User: The target is Recombinase from Persicobacter, possibly just one domain of it, and the binder is a nanobody. Numbering is sequential along each chain.
Target: MDEYEQWEAEVKKLQEENEGVLKGFQDYLERSGLSEKTIRVHVGNIEFFGNDYLTREDPTSLADGWSMIDEFLGYYFVRKCMWSSPATTRQYITSFKKFYAYYYEVGGISKETLEKVKFELKEGKEDWIDAHGELDELLGWDW
Starting nanobody: DVQLQASGGGSVQAGGSLRLSCVASQNIEFFYAMGWYRQVPGSQRERVALIRHGVTEYAGSVEGRFTISRDNAKNSIYLQMNNLKPEDSAVYYCRAQNFDDYWGQGTQVTVSS

Predicted complex (target, then binder):
């Protein structure tokens, strides 16, 4: 099996594992009383991050991938995702807060990791949102 | 491999309506987002409308007049354009994205005063 085939197999295995994690997250959000539409947004946000962004190069688990949130929201999302905006950046921050709180509750990450995630989300928020304003001015969009 | 086919453009007088269609060659449930963009010659392509996970967003200039919708059974999205204005004249493109990025060929909309 060559390196590309091994990489493909690792990505597929990780995405299959993420399917179970995402189902648990969906059930958690349903118990919280959120609307079906809001739940779809949060689950979809974590799904894209975990299944597409974290597997674009070296496959990385959602448990370890929290350290890549700054690069994701501050660079990749702004430049590559058609649905990126200040509003959807705020939605992603909320999705990450909810997801990693859930994942801590079910033993997927440590308390220490959860606190690092909270710190990262708090410290990065302003810069991630400001990156959209700079890009929108350059592109002339009235979004 | 993925093809998007936009249609439904045409000429209409101001105040009129048009409905654009975008048909995908595969199941649109695999996309995280789909939407419509438009371009006037000499200008950059601008976002008009977006749909993801049942949530819609619109450019301020079209909000209240345009409605994006999705039909999974027909692998299609639509843009209902009401109360059209001359400044809505452009080539309209559909776009779909998962990790890969796909564009349709465009359909011309011309609104005369």
């Amino acid at each position: 099996m060559d390196e590309y085939e091994q990489w493909e197999a690792e990505v597929k295995k990780l995405q299959e594992e993420n399917e179970g994690v995402l189902k648990g997250f969906q059930d958690y959000l349903e118990r919280s009383g959120l609307s079906e539409k809001t739940i779809r947004v949060h689950v979809g946000n974590i799904e894209f991050f975990g299944n597409d962004y974290l597997t674009r190069e070296d496959p990385t688990s959602l448990a370890d991938g929290w350290s890549m949130i700054d690069e994701f929201l501050g660079y990749y999302f702004v430049r590559k995702c058609m649905w990126s905006s200040p509003a959807t950046t705020r939605q992603y921050i909320t999705s990450f807060k909810k997801f990693y709180a859930y994942y801590y509750e079910v033993g997927g990450i440590s308390k220490e990791t959860l606190e690092k995630v909270k710190f990262e989300l708090k410290e990065g928020k302003e810069d991630w949102i400001d990156a959209h304003g700079e890009l929108d001015e350059l592109l002339g969009w009235d979004w | 491999d993925v093809q998007l086919q936009a249609s439904g453009g045409g000429s209409v007088q101001a105040g009129g309506s048009l409905r654009l269609s975008c048909v995908a060659s595969q199941n649109i449930e695999f996309f995280y987002a789909m939407g419509w963009y438009r371009q006037v010659p000499g200008s950059q392509r601008e976002r008009v409308a977006l749909i993801r996970h049942g949530v819609t967003e619109y450019a301020g200039s079209v909000e209240g007049r345009f409605t994006i919708s999705r039909d999974n059974a027909k692998n299609s999205i639509y843009l209902q354009m009401n109360n059209l204005k001359p400044e809505d004249s452009a080539v309209y493109y559909c776009r779909a994205q998962n990790f890969d990025d796909y564009w349709g060929q465009g359909t011309q909309v011309t609104v005369s005063s």
Structures and outcomes alike are computed here: they are a model's predictions of binding, judged from how it scores the interface, and nothing has been measured. First trial: Arg52→Tyr/His53→Phe in CDR2, with Phe99→Ser in CDR3. Is binding better after these swaps, or not?

Reply: Better, yes, by prediction, and all three carry forward into the current lead. Binder Arg52 hydrogen-bonded to target Asn45 and lay on target Trp83; Tyr52 keeps Trp83 and adds Thr88. His53 touched target Arg40 and Val41, whereas Phe53 reaches Gly44, Asn45 and Trp83. Ser99 gives up Phe99's contacts with target Asp52, Arg56 and Tyr76. Two aromatic side chains near Trp83 plausibly outweigh that loss, though the trial can't separate the swaps.

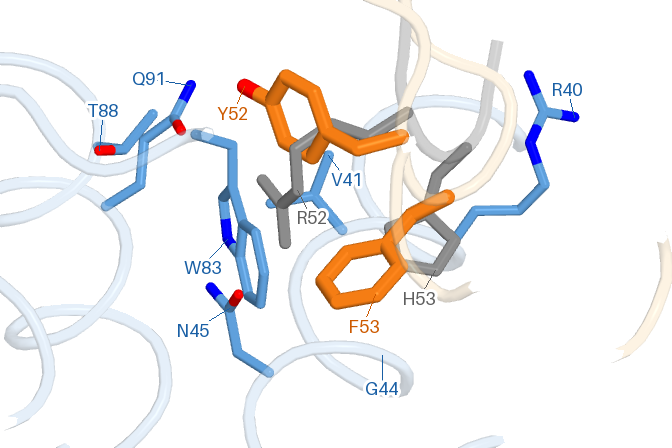
Binder Arg52→Tyr and His53→Phe beside target Arg40, Val41, Gly44, Asn45, Trp83, Thr88 and Gln91, with old side chains gray, new ones orange and target residues blue. The close-ups each come from a single predicted structure, whose polar contacts are dashed; a bond that most other predictions lack is treated as absent in the text.

User: Next, Asn98→Leu in CDR3, on its own. Does it favour binding or disfavour it?

Reply: Favours it, the model predicts, so Leu98 joins the current lead. Asn98 had no steady target contact, and Leu98 only grazes target Phe48. Elsewhere, binder Tyr32 gains target Glu47 and Ser99 hydrogen-bonds to Asp52, while Ala33 loses Trp83. The swap acts alone, so the credit is its own, but such slight contact doesn't really explain the gain.

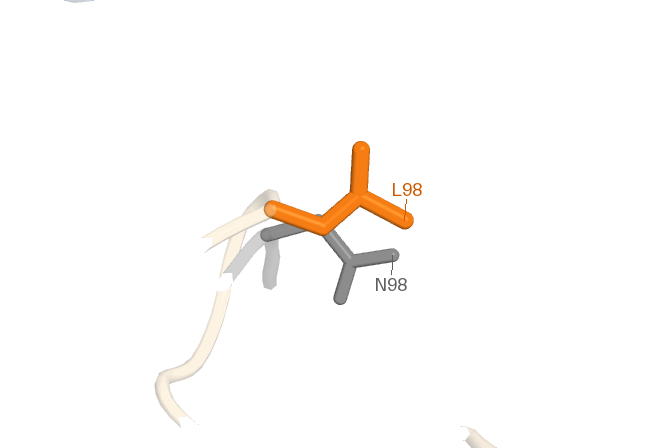
Binder Asn98→Leu, with no target residue close enough to be drawn.

User: Now Leu50→Gln/Phe53→Leu in CDR2 and Asp101→Phe in CDR3. Real talk, are they bad news for binding?

Reply: Yes, predicted binding suffers, and the current lead stands. Gln50 trades Leu50's contact with target Met82 for a hydrogen bond to the backbone of Trp83. Leu53 keeps Val41 and Gly44 but loses Arg40 and Trp83. Phe101 newly meets target Lys80 and Met82, where Asp101 touched nothing steadily. Losing the aromatic ring at 53 may cost more than the new contacts return, but the three swaps aren't separated.

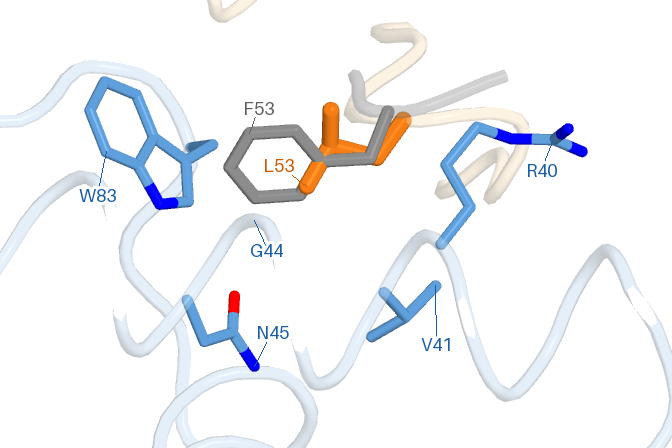
Binder Phe53→Leu near target Arg40, Val41, Gly44, Asn45 and Trp83.

User: Tyr32→Phe in CDR1 comes with Tyr52→Gln/Phe53→Leu in CDR2. Is that a neutral change as far as binding goes?

Reply: No, it's predicted to be strongly detrimental, so none of it is kept. Tyr32 hydrogen-bonded to target Asp52 and also touched Glu47, Phe48 and Trp83; Phe32 retains only Phe48 and Trp83. Gln52 stays on Trp83 but loses Thr88. Leu53 gains a hydrogen bond from its backbone to target Arg40, yet drops Val41 and Trp83. Phe lacks Tyr's hydroxyl, which may contribute, but no single swap can be blamed.

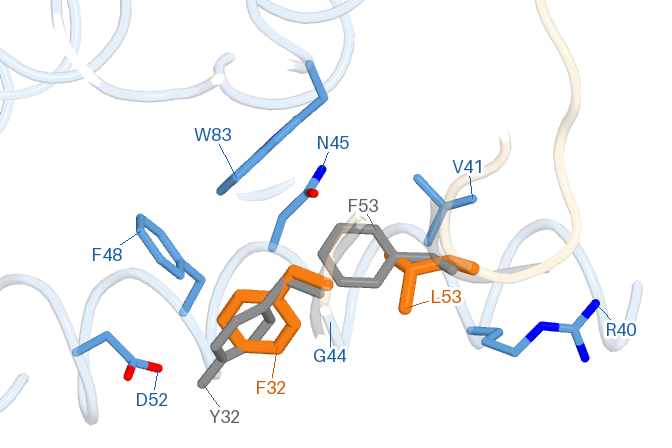
Binder Tyr32→Phe and Phe53→Leu near target Arg40, Val41, Gly44, Asn45, Phe48, Asp52 and Trp83.

User: Take Tyr52→Asn alone, in CDR2. Is binding better after it, or not?

Reply: Not. It's worse, by prediction, and Tyr52 stays. Asn52 still touches target Trp83 but no longer reaches Thr88. Binder Arg47 gains a salt bridge with target Asp136 and contact with Trp141, while Tyr32 loses Glu47 and Phe53 loses Trp83. Asn is smaller and not aromatic, so it probably offers Trp83 a poorer partner, and the new salt bridge doesn't rescue the design.

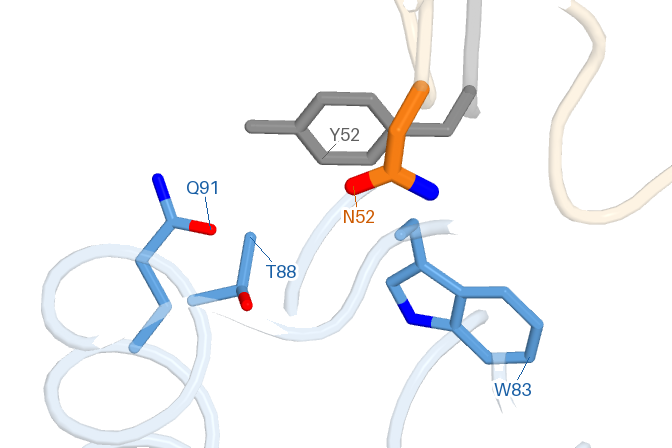
Binder Tyr52→Asn beside target Trp83, Thr88 and Gln91.

User: Met34→Ala in CDR1, Phe53→Val in CDR2 and Ser99→His in CDR3 go in together. Do they favour binding or disfavour it?

Reply: They disfavour it in the model, and the current lead is unchanged. Position 34 makes only a marginal contact with target Met82 before and after. Val53 keeps Val41 and Gly44 but loses Arg40 and Trp83. His99 gains contacts, hydrogen-bonding to target Asp52 and Arg56 and resting against both. Val is smaller than Phe and has no ring, a likely weakness beside Trp83, though the shared trial leaves the cause open.

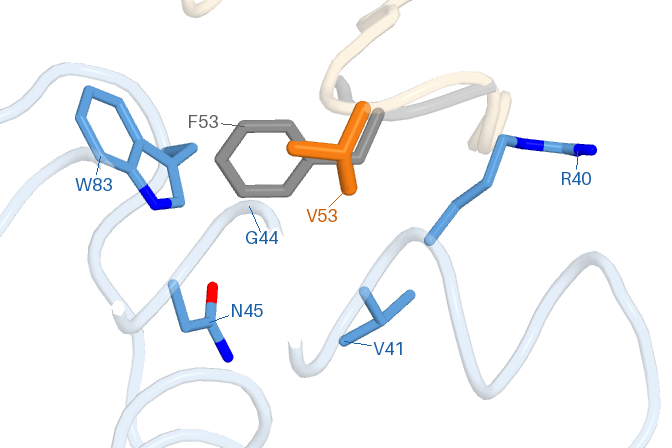
Binder Phe53→Val near target Arg40, Val41, Gly44, Asn45 and Trp83.

User: Then Phe53→Ser/Gly54→Glu in CDR2 with Leu98→Val in CDR3. Honestly, is this bad news for binding?

Reply: Yes, binding is predicted to suffer, and the swaps are dropped. Ser53 only brushes target Lys37 and Val41, where Phe53 met Arg40, Val41, Gly44 and Trp83. Glu54 forms a salt bridge with target Arg40, a sensible pairing of opposite charges. Val98, like Leu98, just grazes Phe48. Small, polar Ser probably leaves a gap in contact that the salt bridge doesn't repay, though again the effects are mixed.

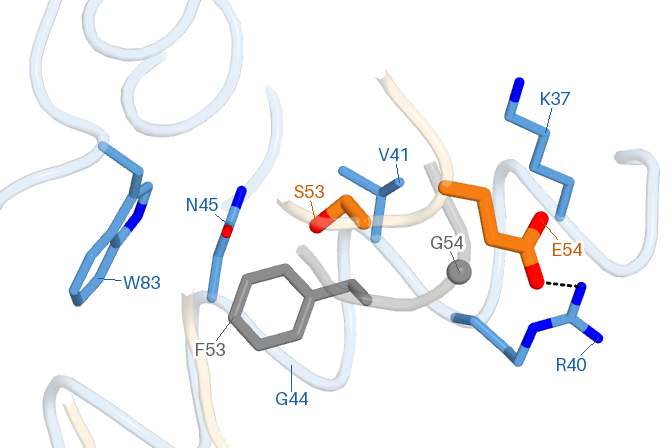
Binder Phe53→Ser and Gly54→Glu near target Lys37, Arg40, Val41, Gly44, Asn45 and Trp83.

User: Gly35→Leu in CDR1, plus Tyr52→Arg/Phe53→Leu in CDR2. Is it a neutral change for binding?

Reply: No, it's detrimental, and by a wide margin in the prediction. The current lead holds. In that lead, Gly35 barely meets target Met82, Tyr52 covers Trp83 and Thr88, and Phe53 spans Arg40 to Trp83. With the swaps, the model can't place any of the three side chains reliably against the target, so there are no new contacts to interpret. Leu is far bulkier than Gly and may fit badly at 35, but that remains a guess.

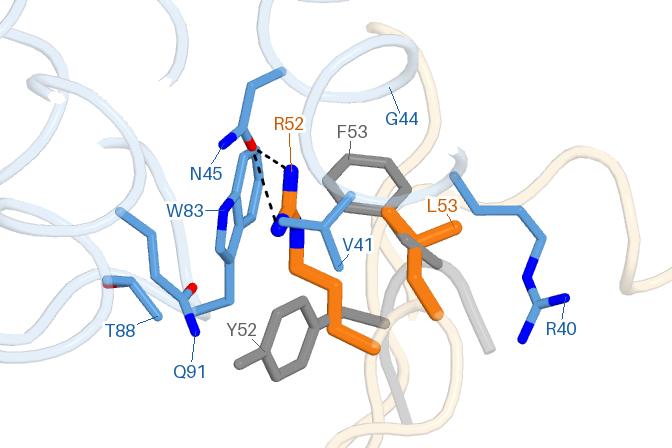
Binder Tyr52→Arg and Phe53→Leu near target Arg40, Val41, Gly44, Asn45, Trp83, Thr88 and Gln91.

User: Tyr32→Trp in CDR1 and Val55→Ile in CDR2. Is binding better after them, or not?

Reply: Better, yes, as predicted, and both swaps enter the current lead. Trp32 keeps contact with target Glu47, Phe48, Asp52 and Trp83 while losing Tyr32's hydrogen bond to Asp52. Ile55 holds Lys37 and adds Val41. Nearby, Leu50 gains Trp143 and Phe53's backbone hydrogen-bonds to Arg40. Larger nonpolar surface at both positions plausibly makes up for the lost hydrogen bond, though the gain can't be divided between them.

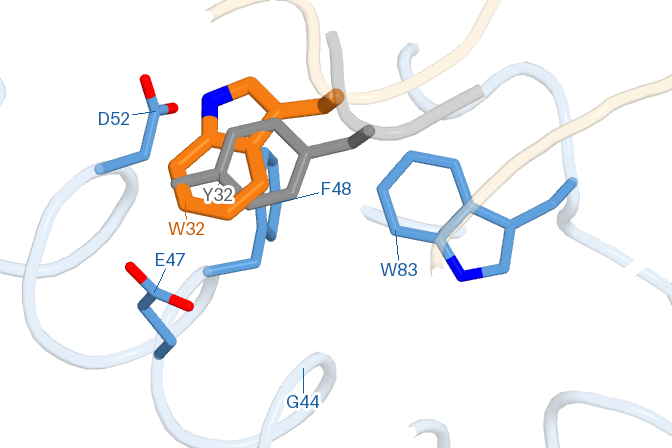
Binder Tyr32→Trp beside target Gly44, Glu47, Phe48, Asp52 and Trp83.

User: Ala59→Asp at the end of CDR2 and Ser99→Asp in CDR3. Do they favour binding or disfavour it?

Reply: Neither, it seems: predicted binding stays about the same, and the swaps aren't carried forward. Asp59 loses Ala59's faint contact with target Trp143, and binder Arg47 and Leu50 let go of Trp143 too. At 99, the hydrogen bond to target Arg56 comes from the binder's backbone, so it can survive the change of side chain, and it does.

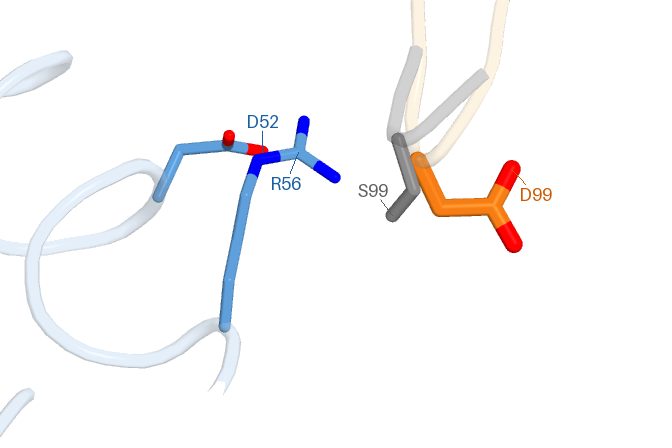
Binder Ser99→Asp near target Asp52 and Arg56.

User: Trp32→Phe in CDR1 with Ala59→Met in CDR2. Real talk, bad news for binding?

Reply: Yes, binding suffers badly in the prediction, and Trp32 and Ala59 remain. Phe32 still meets target Phe48, Asp52 and Trp83 but loses Glu47. Met59 finds no steady partner. Leu50 also loses Trp143, and the backbone hydrogen bonds from Gly54 to Arg40 and from Ser99 to Arg56 disappear. Phe's smaller ring may cover less than Trp's, but Met59 could share the blame.

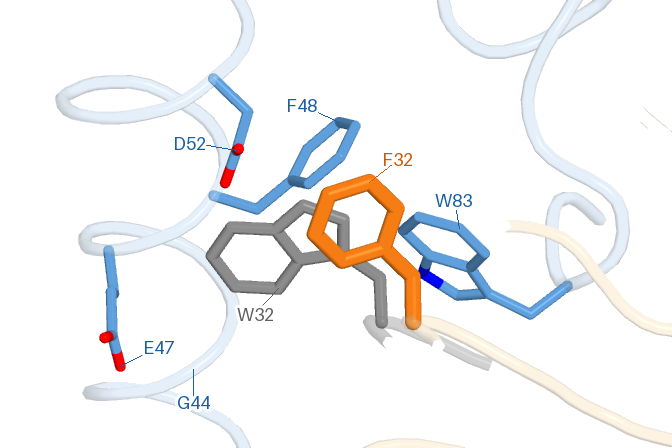
Binder Trp32→Phe beside target Gly44, Glu47, Phe48, Asp52 and Trp83.

User: Tyr52→Glu alone, in CDR2. Is it a neutral change as far as binding goes?

Reply: No, it's strongly detrimental, by prediction, and Tyr52 stays. Tyr52 lies against target Trp83; Glu52 has no dependable placement there. Replacing an aromatic ring with a negative charge likely removes a good match for Trp83, and here no other swap shares the blame.

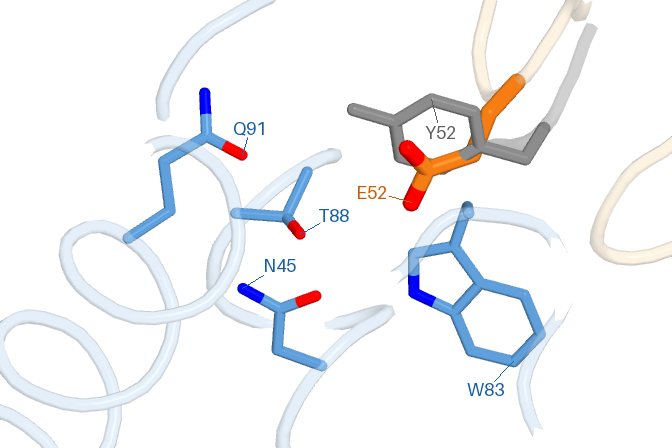
Binder Tyr52→Glu near target Asn45, Trp83, Thr88 and Gln91.

User: Trp32→Leu alone, in CDR1. Is binding better after it, or not?

Reply: Not. It's far worse in the model, so Trp32 stays. Leu32 touches only target Phe48, losing Glu47, Asp52 and Trp83. Leu50 also gives up Met82 and Trp143, and Phe53's backbone loses its hydrogen bond to Arg40. Leu is nonpolar but much smaller than Trp and has no ring, which suggests that greasiness alone isn't enough here.

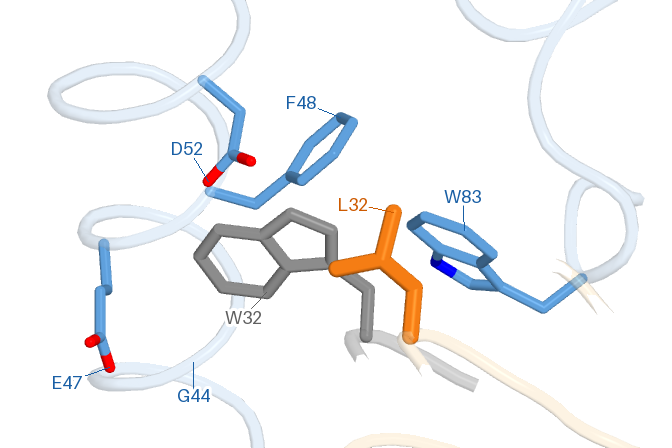
Binder Trp32→Leu beside target Gly44, Glu47, Phe48, Asp52 and Trp83.

User: Ala33→Leu in CDR1, Ala59→Asp in CDR2 and Leu98→Lys in CDR3. Do they favour binding or disfavour it?

Reply: They disfavour it heavily, the model predicts, and the current lead survives. Ala33 sits against target Met82 and Trp83, Ala59 skims Trp143, and Leu98 skims Asp52. After the swaps, none of the three has a trustworthy position. The larger Leu33 may crowd a spot that suits small Ala, but the trial doesn't isolate it.

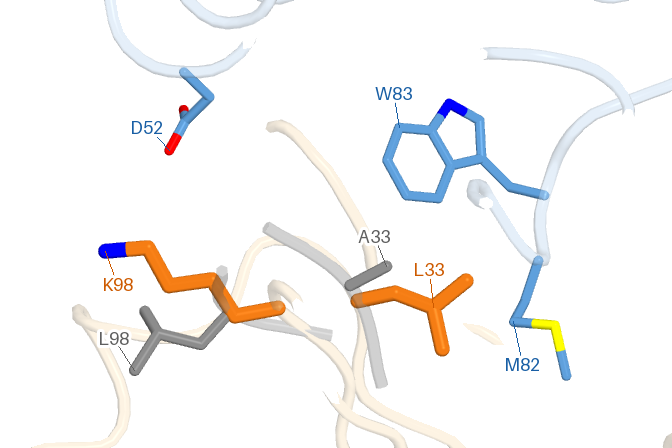
Binder Ala33→Leu and Leu98→Lys near target Asp52, Met82 and Trp83.

User: Gln97→Gly alone, in CDR3. Honestly, is it bad news for binding?

Reply: Yes, predicted binding drops sharply, and Gln97 is retained. Its side chain hydrogen-bonds to the backbone of target Lys80 and Met82 and rests on Met82. Gly97 has no side chain to do this and hardly meets Met82. Leu50 loses Met82 and Trp143 as well. The missing hydrogen bonds are a likely reason for the fall.

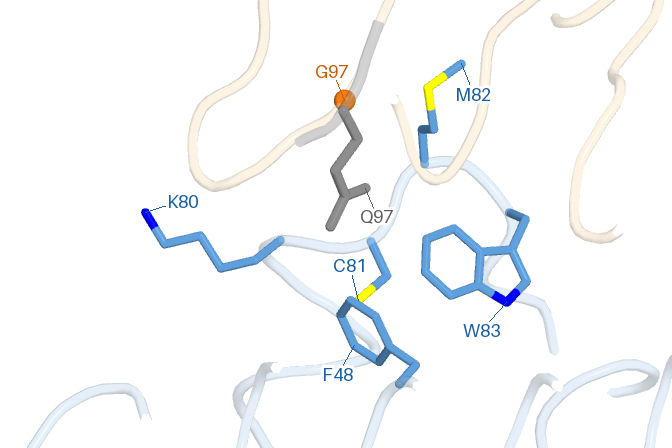
Binder Gln97→Gly near target Phe48, Lys80, Cys81, Met82 and Trp83.

User: Gly54→Met in CDR2 with Leu98→Val in CDR3. Is it a neutral change for binding?

Reply: No, it's detrimental, by prediction, and neither swap is kept. Gly54's backbone hydrogen-bonds to target Arg40; Met54 merely grazes it, and Phe53's backbone bond to Arg40 goes too. Val98 touches Asp52 as lightly as Leu98 did, while Ser99 gains a hydrogen bond to Asp52. Losing the Arg40 bonds may matter most, though Val98 can't be cleared.

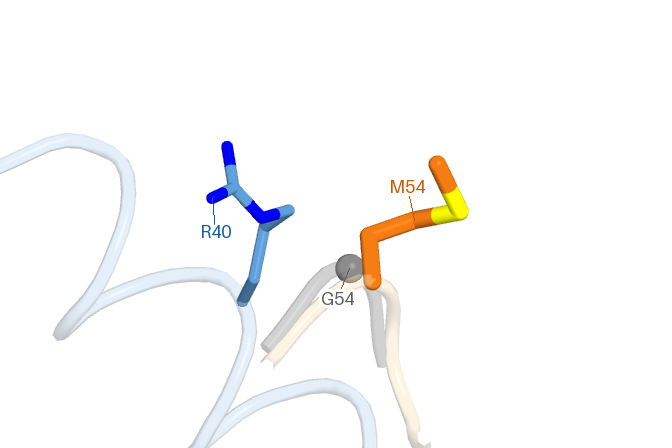
Binder Gly54→Met beside target Arg40.

User: Which design is best overall, then?

Reply: The lead formed by Tyr32→Trp/Val55→Ile, which also carries Tyr52, Phe53, Leu98 and Ser99. It's predicted to bind far better than the start, with a confidently modelled interface.
Final nanobody: DVQLQASGGGSVQAGGSLRLSCVASQNIEFFWAMGWYRQVPGSQRERVALIYFGITEYAGSVEGRFTISRDNAKNSIYLQMNNLKPEDSAVYYCRAQLSDDYWGQGTQVTVSS

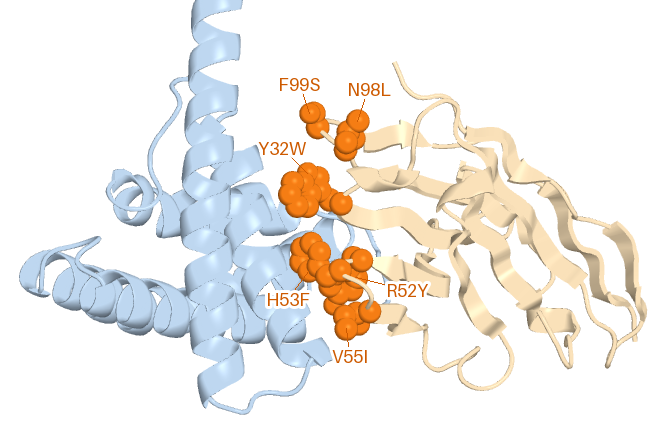
The whole final complex, with the target pale blue, the binder pale orange and the side chains that differ from the start as orange spheres.

User: So what does this target want from a binder?

Reply: The predictions favor broad aromatic surface around target Trp83. At binder 32, Trp does best; Leu alone fails badly, and Phe fares poorly in mixed trials. At 52, keep Tyr: Asn and Glu each hurt alone. Phe53 looks valuable, since every trial replacing it with Leu, Val or Ser does worse, but always alongside other swaps.

Keep Gln97 for its hydrogen bonds to the backbone of target Lys80 and Met82. Leu98 helps over Asn, for reasons the contacts leave unclear. Ile55 suits Lys37 and Val41, though its share of the gain is unproven. Small residues seem safest at 33, 35 and 54, again from mixed trials. Position 99 looks tolerant of Ser or Asp.

Above all, avoid trading the aromatic contacts for an isolated polar gain: new hydrogen bonds or salt bridges don't rescue the designs that lose them.